# Fitting a minibinder to a glutathione transferase

How does a small helical protein cover an oily surface without stranding the polar groups within it? This site on a glutathione transferase from Asteraceae poses that problem. Its tyrosines and tryptophans offer broad rings to lean on, but their polar groups, like the nearby backbone, need partners once water is displaced.

The target sequence: MPNDAYEKAQARFWVKFIAEKCHRAIFKVISSHGEEQAVAEAHEQLQFLENELNVRGNKFFGGDNIGLVDICAGYTVFWAGAAEEAIGTEVVVTKDKFPKIREWCDNCINCQVVKDGLPPRESLVAYYKGWFGKP

The starting minibinder, 86 residues long: MSKKEKFEKKFEKFYKKEFKQMEKEAEDLLDDDDDGEEVKEIIESLKELEKKNEKASKIIMFELLYELQIKLAVLRLKKKIEKEKQ

Predicted structure:
Amino acid sequence: MPNDAYEKAQARFWVKFIAEKCHRAIFKVISSHGEEQAVAEAHEQLQFLENELNVRGNKFFGGDNIGLVDICAGYTVFWAGAAEEAIGTEVVVTKDKFPKIREWCDNCINCQVVKDGLPPRESLVAYYKGWFGKP
Amino acid sequence: MSKKEKFEKKFEKFYKKEFKQMEKEAEDLLDDDDDGEEVKEIIESLKELEKKNEKASKIIMFELLYELQIKLAVLRLKKKIEKEKQ
Repeated sequence: MPNDAYEKAQARFWVKFIAEKCHRAIFKVISSHGEEQAVAEAHEQLQFLENELNVRGNKFFGGDNIGLVDICAGYTVFWAGAAEEAIGTEVVVTKDKFPKIREWCDNCINCQVVKDGLPPRESLVAYYKGWFGKP
Repeated sequence: MSKKEKFEKKFEKFYKKEFKQMEKEAEDLLDDDDDGEEVKEIIESLKELEKKNEKASKIIMFELLYELQIKLAVLRLKKKIEKEKQ
């Protein structure tokens, strides 16, 4: 019982962290076209997540099965990757800086419950080019 | 066609396709729990913003589409788990 309550509180914290800190920091990078301070701030937030993944050492955040944190992260990184391609920067979630996040998100988007909701990447790229792209 | 018109057409095409698909999926997945209520609220907010048809609303609509996608995946996971118990 205490471990279940602790794990639920952890999941709620990390979902909020990904949606509010990571997502917003990445959006700031995208809207500023990779401004150096925005990238540094995004990397700071992502480093907290990378450290937590290293400590946990699981395939998914809570163990062997996909859960809420994984779903949130998978969509967040997929959308961020399309946005980075659209603005011509590959500086936020890179393999050399965040290898655990990359591996983890690849595992997440290969799960059917996430995969079924993924929009065509090309459509997201086209949208981000229209919204944030330069001539 | 102006840059503004090209952007508005790209957004409209993406939004219509994705929201239509998400509404259809929600109809199949919704139940009366808290997660289903969150999905209903987001869909209603998107419909209200669509009526306004303002540029500022489109940024908010994009962020709500992102959130809706996540909430629907949670519902899909719940349904998969329920089927596995049967």

All structures and outcomes here come from computation, and none from experiment. Each candidate carries changes to the binder and is compared with the reference, the best design so far.

## The helix faces against the target's Y75 and Y127

Q: What consequence do K3→A and A73→D have for predicted binding?

A: It becomes much weaker, and the complex cannot be modelled reliably. In the reference, binder K3 touches target P135, while A73, on helix 3, nestles against target I71 and Y75. Burying a carboxylate there is probably costly, though the lost lysine may contribute.

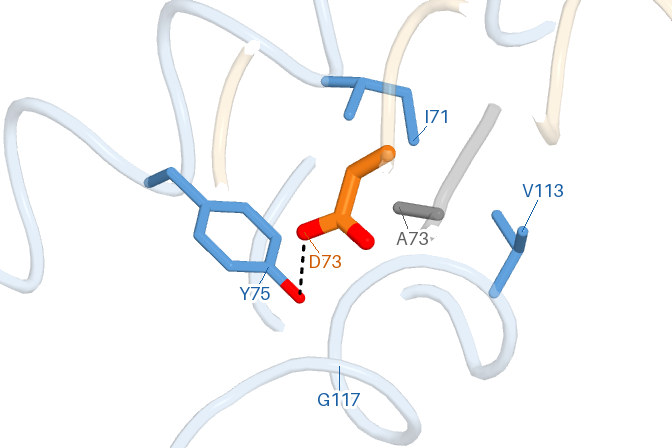
A73→D beside target I71 and Y75, with the old side chain gray, the new one orange and target residues blue. The close-ups each come from a single predicted structure, whose polar contacts are dashed; the text goes by what most predictions agree on, which may be fewer bonds.

Q: Which direction does predicted binding move with F7→I and I70→L?

A: Sharply downward, leaving no dependable placement. Binder F7, on helix 1, lies against target G130 and W131, and binder I70 against target C72 and Y75. Both replacements stay hydrophobic, which suggests that shape matters, whether the lost ring or the shifted branch.

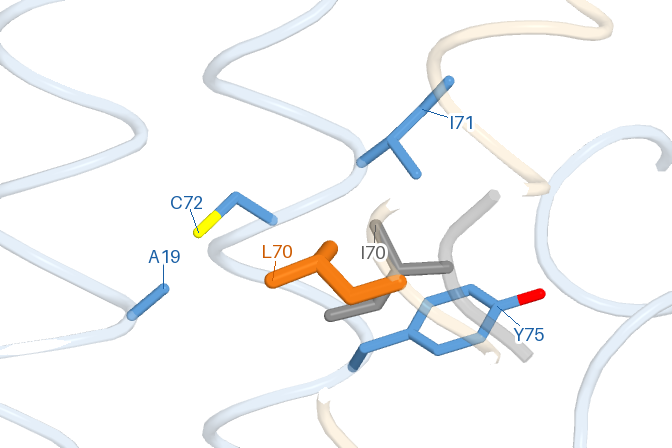
I70→L near target I71, C72 and Y75.

Q: Would F11→S and I70→M make the binder better?

A: Probably not; it looks about unchanged, so the reference stays. Serine keeps the contact with target Y127 and adds a hydrogen bond to W131, while flexible methionine covers target C72 and Y75 as isoleucine does. Binder K3 leaves target P135 with little apparent cost.

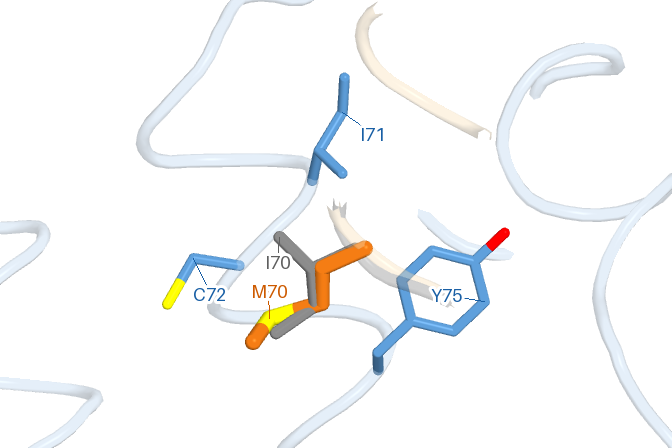
I70→M with target I71, C72 and Y75.

Q: What do F14→M and Q69→I do to predicted binding?

A: It weakens greatly, and no convincing complex emerges. Binder F14 spreads across target P119, S123, L124 and Y127. Binder Q69 rests against target Y75 and W79, hydrogen bonding to W79 and the G117 backbone. Methionine lacks the flat ring and isoleucine cannot make those bonds; either loss could be responsible.

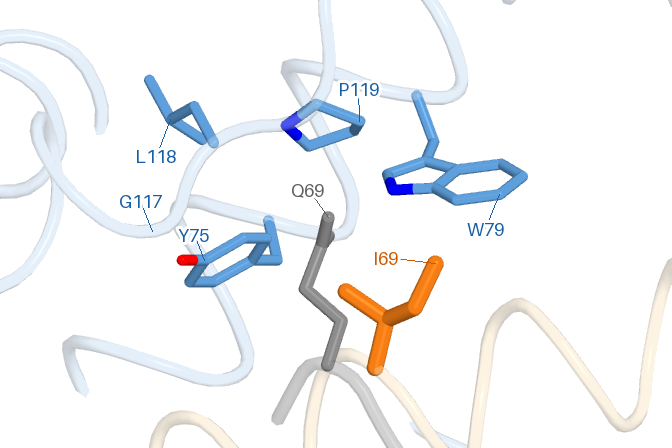
Q69→I among target Y75, W79 and G117.

Q: Which way does modelled binding go with Q69→K and R76→Y?

A: Far downward, with the binder's position uncertain. Binder R76 lies along target V113 and D116, hydrogen bonding to Y75 and the V113 backbone. Tyrosine removes a positive charge beside that aspartate, while lysine replaces a neutral amide among aromatic rings. Both look like poor matches.

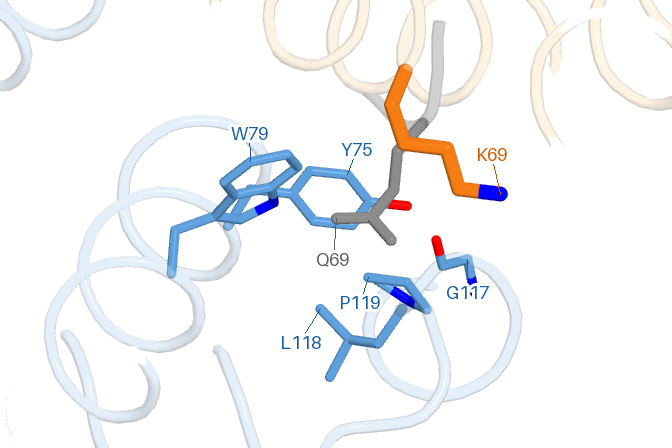
Q69→K beside target Y75, W79 and G117.

Q: Would E63→K and L77→F improve the binder?

A: Probably not; it looks worse. Binder residue 63 trades its hydrogen bond to target H23 for contact with F27. At binder position 77, the larger ring keeps target I66, G67 and I71 but exchanges V113 for L68. Helix 1 also loses contacts, suggesting that the binder shifts.

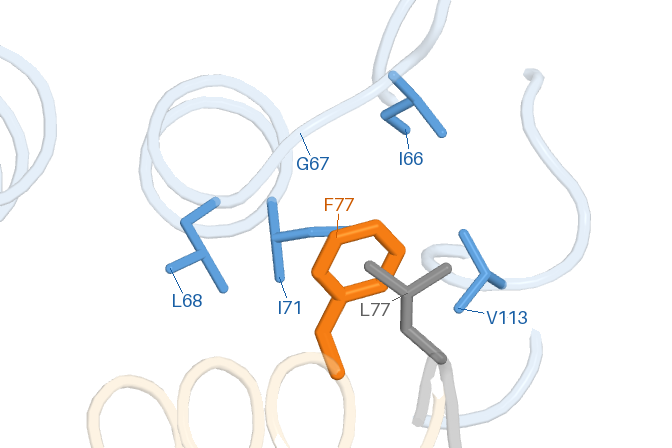
L77→F with target I66, G67, L68, I71 and V113.

## Around the target's W79 and W131

Q: What consequence do F11→I and F62→G have for predicted binding?

A: It becomes stronger, and this candidate is now the reference. Binder I11 reaches target G130 and W131 as well as Y127. Glycine, on helix 3, gives up nearly all of the old ring's contact with target W79, Y127 and Y128, while binder Y15 gains Y127. Removing bulk may let the helices settle, but neither change is tested alone.

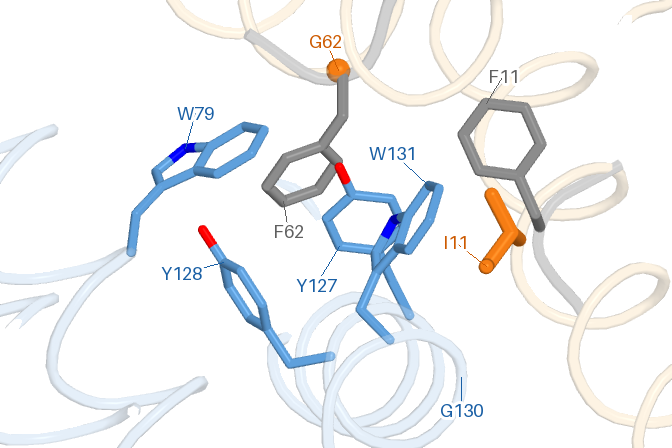
F62→G and F11→I near target W79, Y127, Y128 and W131.

Q: Which direction does computed binding move with Y66→S and A73→V?

A: Steeply downward, without a trustworthy arrangement. Binder Y66 touches target H23, T76 and W79 and hydrogen bonds to T76. Serine is probably too short to span that space, while valine may crowd target I71 and Y75, where alanine fits.

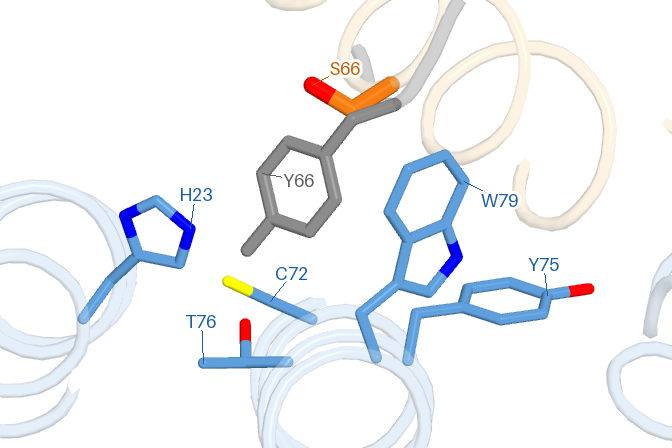
Y66→S, overlaid on the reference's pose, near target H23, T76 and W79.

Q: Would Q69→M and I70→Y make a better binder?

A: Probably not; it looks far worse and finds no reliable seat. Methionine has roughly glutamine's length but cannot reproduce its hydrogen bonds to target W79 and G117. Tyrosine may also be too bulky against target C72 and Y75.

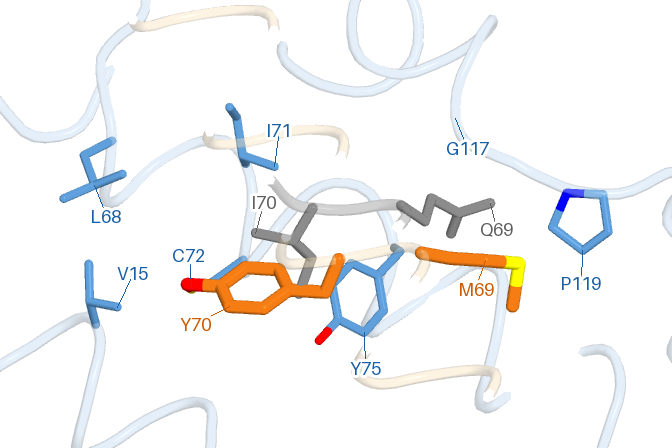
I70→Y and Q69→M with target C72, Y75 and G117.

Q: What happens to predicted binding with E18→G and Q69→S?

A: It becomes much weaker, and the docking is uncertain. Glycine removes the side chain touching target P119 and may loosen helix 1. Serine is polar, but probably too short to bridge target W79 and G117.

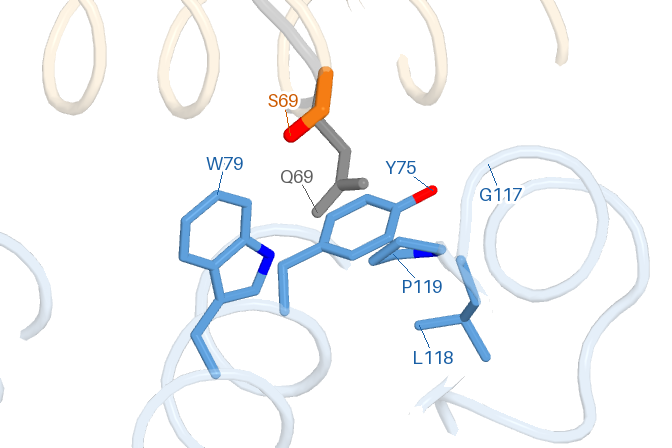
Q69→S, placed on the reference's pose, beside target Y75, W79 and G117.

Q: Where does modelled binding move with I11→T and K17→R?

A: Far downward, with no credible complex. Threonine puts a hydroxyl where binder I11 meets target Y127, G130 and W131, while binder K17 only grazes target P120. Since an earlier candidate tolerates serine at 11, polarity alone is an incomplete answer, and the contacts leave this large drop unexplained.

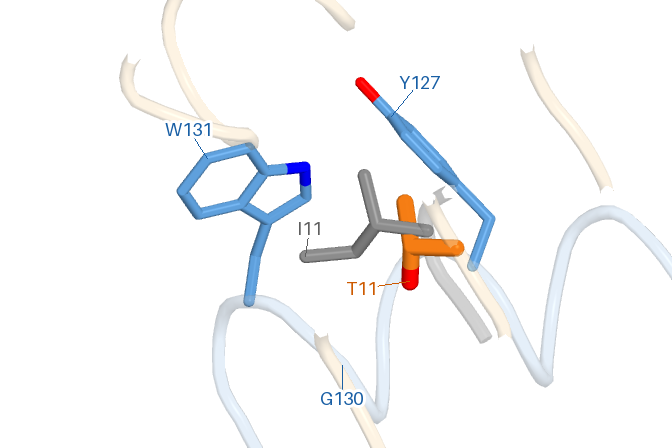
I11→T, overlaid on the reference's pose, with target Y127, G130 and W131.

Q: Would A56→S and Y66→R make the binder better?

A: Probably, yes, and both carry forward into the reference. Arginine retains contact with target H23 and W79 and the hydrogen bond to T76; its long chain and flat, charged tip plausibly suit aromatic neighbours. Binder residue 56, in a loop, makes no lasting target contact either way. Such similar contacts do not settle where the gain arises.

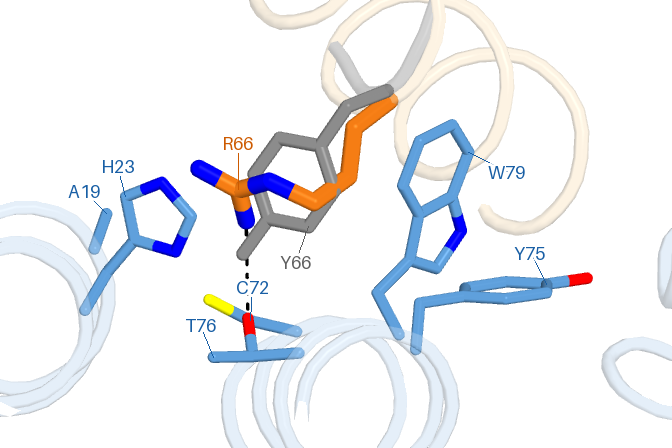
Y66→R among target H23, Y75, T76 and W79.

## Helix 3 and the loop leading into it

Q: What consequence do K58→R and I59→P have for expected binding?

A: It becomes much weaker. Both original residues touch target W131. Arginine only brushes it, whereas proline meets target W131 and F132 and gains a backbone hydrogen bond to Y127. However, binder I11 loses target G130 and W131, and binder F14 loses target W79. Proline may reshape the start of helix 3 at helix 1's expense.

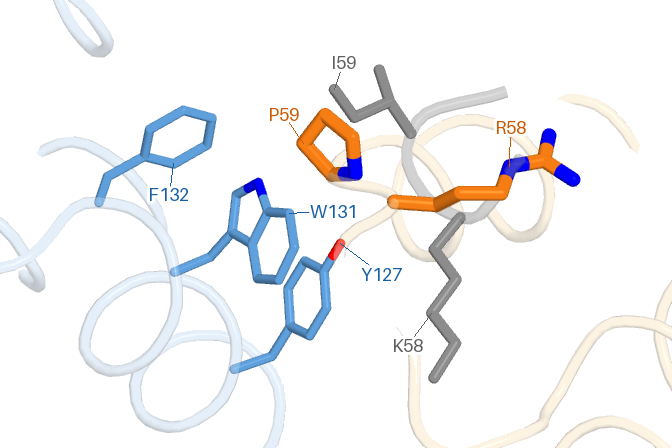
I59→P and K58→R near target Y127, W131 and F132.

Q: Which direction does predicted binding take with E63→V and A73→S?

A: Sharply downward, leaving the placement in doubt. Valine cannot keep the hydrogen bond to target H23, and serine brings a hydroxyl against target I71 and Y75. Removing polarity where it has a partner and adding it where it may have none could both hurt.

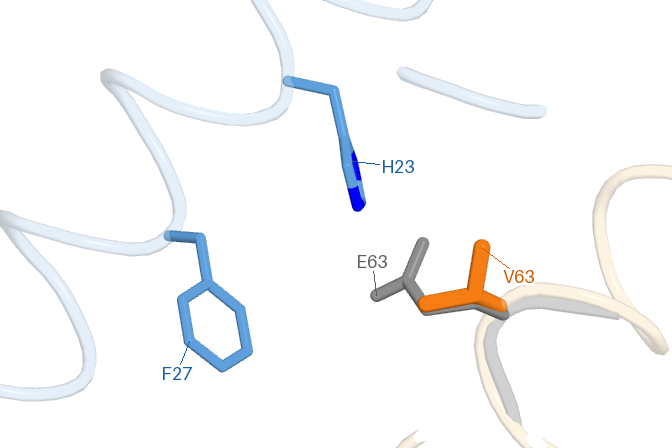
E63→V, set on the reference's pose, beside target H23 and F27.

Q: Would G62→L and I70→V give a better design?

A: Probably not; it looks far worse. Leucine restores contact with target W79, Y127 and Y128, while the shorter valine keeps target Y75 but loses C72. Renewed bulk at 62 or a gap at 70 could be the cause, so added contact is no guarantee of improvement.

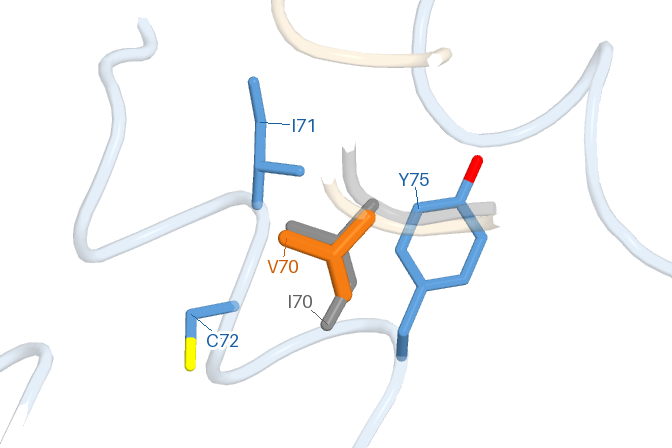
I70→V with target I71, C72 and Y75.

Q: How do E18→R and R76→Y affect predicted binding?

A: It becomes far weaker, with no well-defined complex. One change reverses the charge beside target P119; the other removes the arginine that bonds to target Y75 and V113. Both candidates containing R76→Y fare badly, which casts suspicion on it without isolating it.

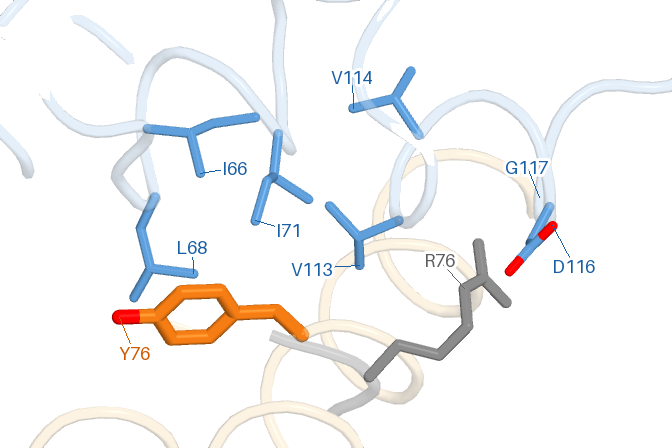
R76→Y near target V113, D116 and G117.

Q: Which way does computed binding move with G62→A and R66→Q?

A: A long way downward. Alanine touches target Y127, but glutamine keeps only target W79, losing H23 and the bond to T76. Binder E63 also loses its bond to target H23. Glutamine's shorter reach may undo this polar cluster, though the added methyl at 62 could share the blame.

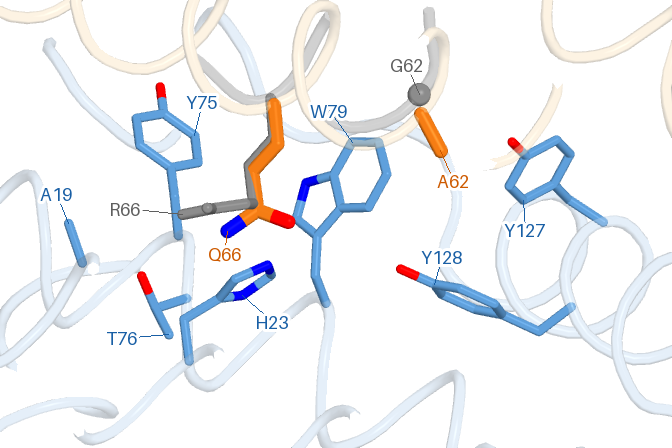
R66→Q and G62→A with target H23, T76, W79 and Y127.

## The rim of the interface

Q: Would Q21→K and K58→D make the binder better?

A: Probably, yes; this becomes the reference. Binder Q21 has no persistent target contact, but lysine skims target D116, G117 and L118, perhaps drawn by the aspartate's charge. Binder residue 58 eases away from target W131. Meanwhile, binder Y15 gains a hydrogen bond to target Y127 and binder I59 reaches target F132, so the benefit may be indirect.

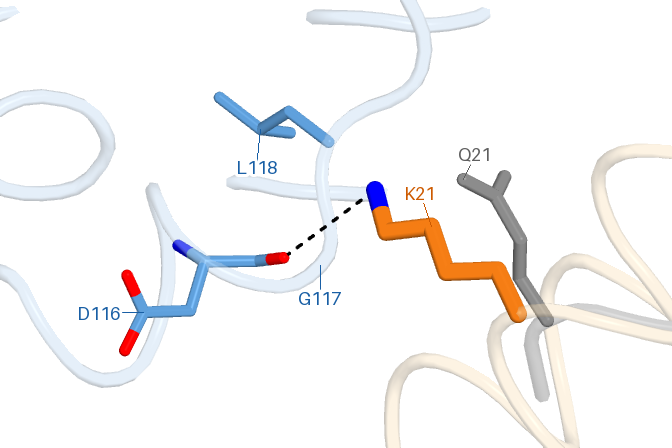
Q21→K beside target D116, G117 and L118.

Q: What consequence do I59→P and V74→A have for predicted binding?

A: It becomes much weaker, and no reliable fit remains. Binder I59 covers target W131 and F132, and binder V74 touches target I71. Proline again accompanies a large loss, possibly by constraining the backbone, while alanine trims away hydrophobic surface.

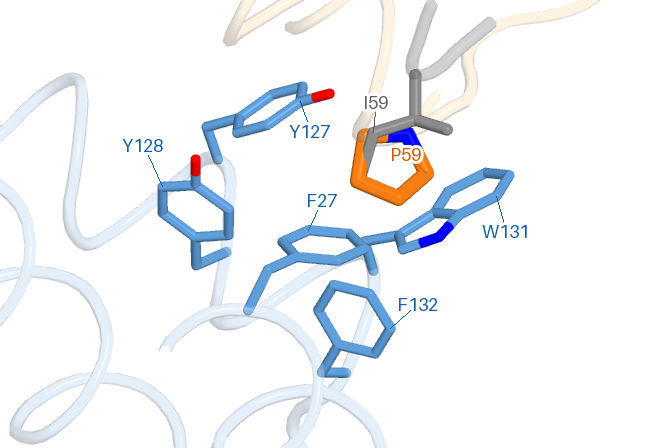
I59→P near target Y127, W131 and F132.

## What this target wants

The best design overall carries F11→I, Q21→K, A56→S, K58→D, F62→G and Y66→R. It is predicted to be far better than the start, with a confidently modelled interface.

Its sequence: MSKKEKFEKKIEKFYKKEFKKMEKEAEDLLDDDDDGEEVKEIIESLKELEKKNEKSSDIIMGELLRELQIKLAVLRLKKKIEKEKQ

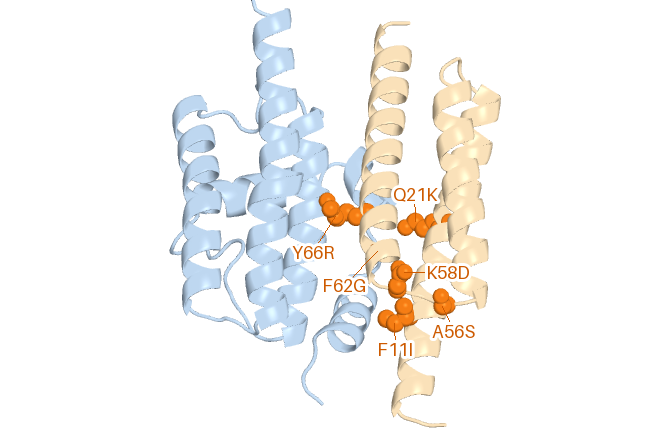
The final complex, with the target pale blue, the binder pale orange and side chains that differ from the start as orange spheres.

The predictions favor a helix 3 that combines close hydrophobic fit with long polar side chains. The fit comes from small A73 against target I71 and Y75, isoleucine or perhaps methionine at 70 against target C72 and Y75, and aliphatic I59, V74 and L77. The hydrogen bonds run from binder E63 to target H23, R66 to target T76, Q69 to target W79 and G117, and R76 to target Y75 and V113.

On helix 1, they favor aromatic F7, F14 and Y15, together with I11, over the target's stretch from P119 to W131, with binder E18 retained at its edge. Glycine at 62, lysine at 21, serine at 56 and aspartate at 58 accompany predicted gains despite little or no direct contact.

Because the changes come in pairs, rules for single positions remain inferences. With that caution, the predictions argue against replacing binder Q69 or R76, enlarging A73, shortening residue 66, placing proline at 59, or assuming that any hydrophobic side chain will serve at 70.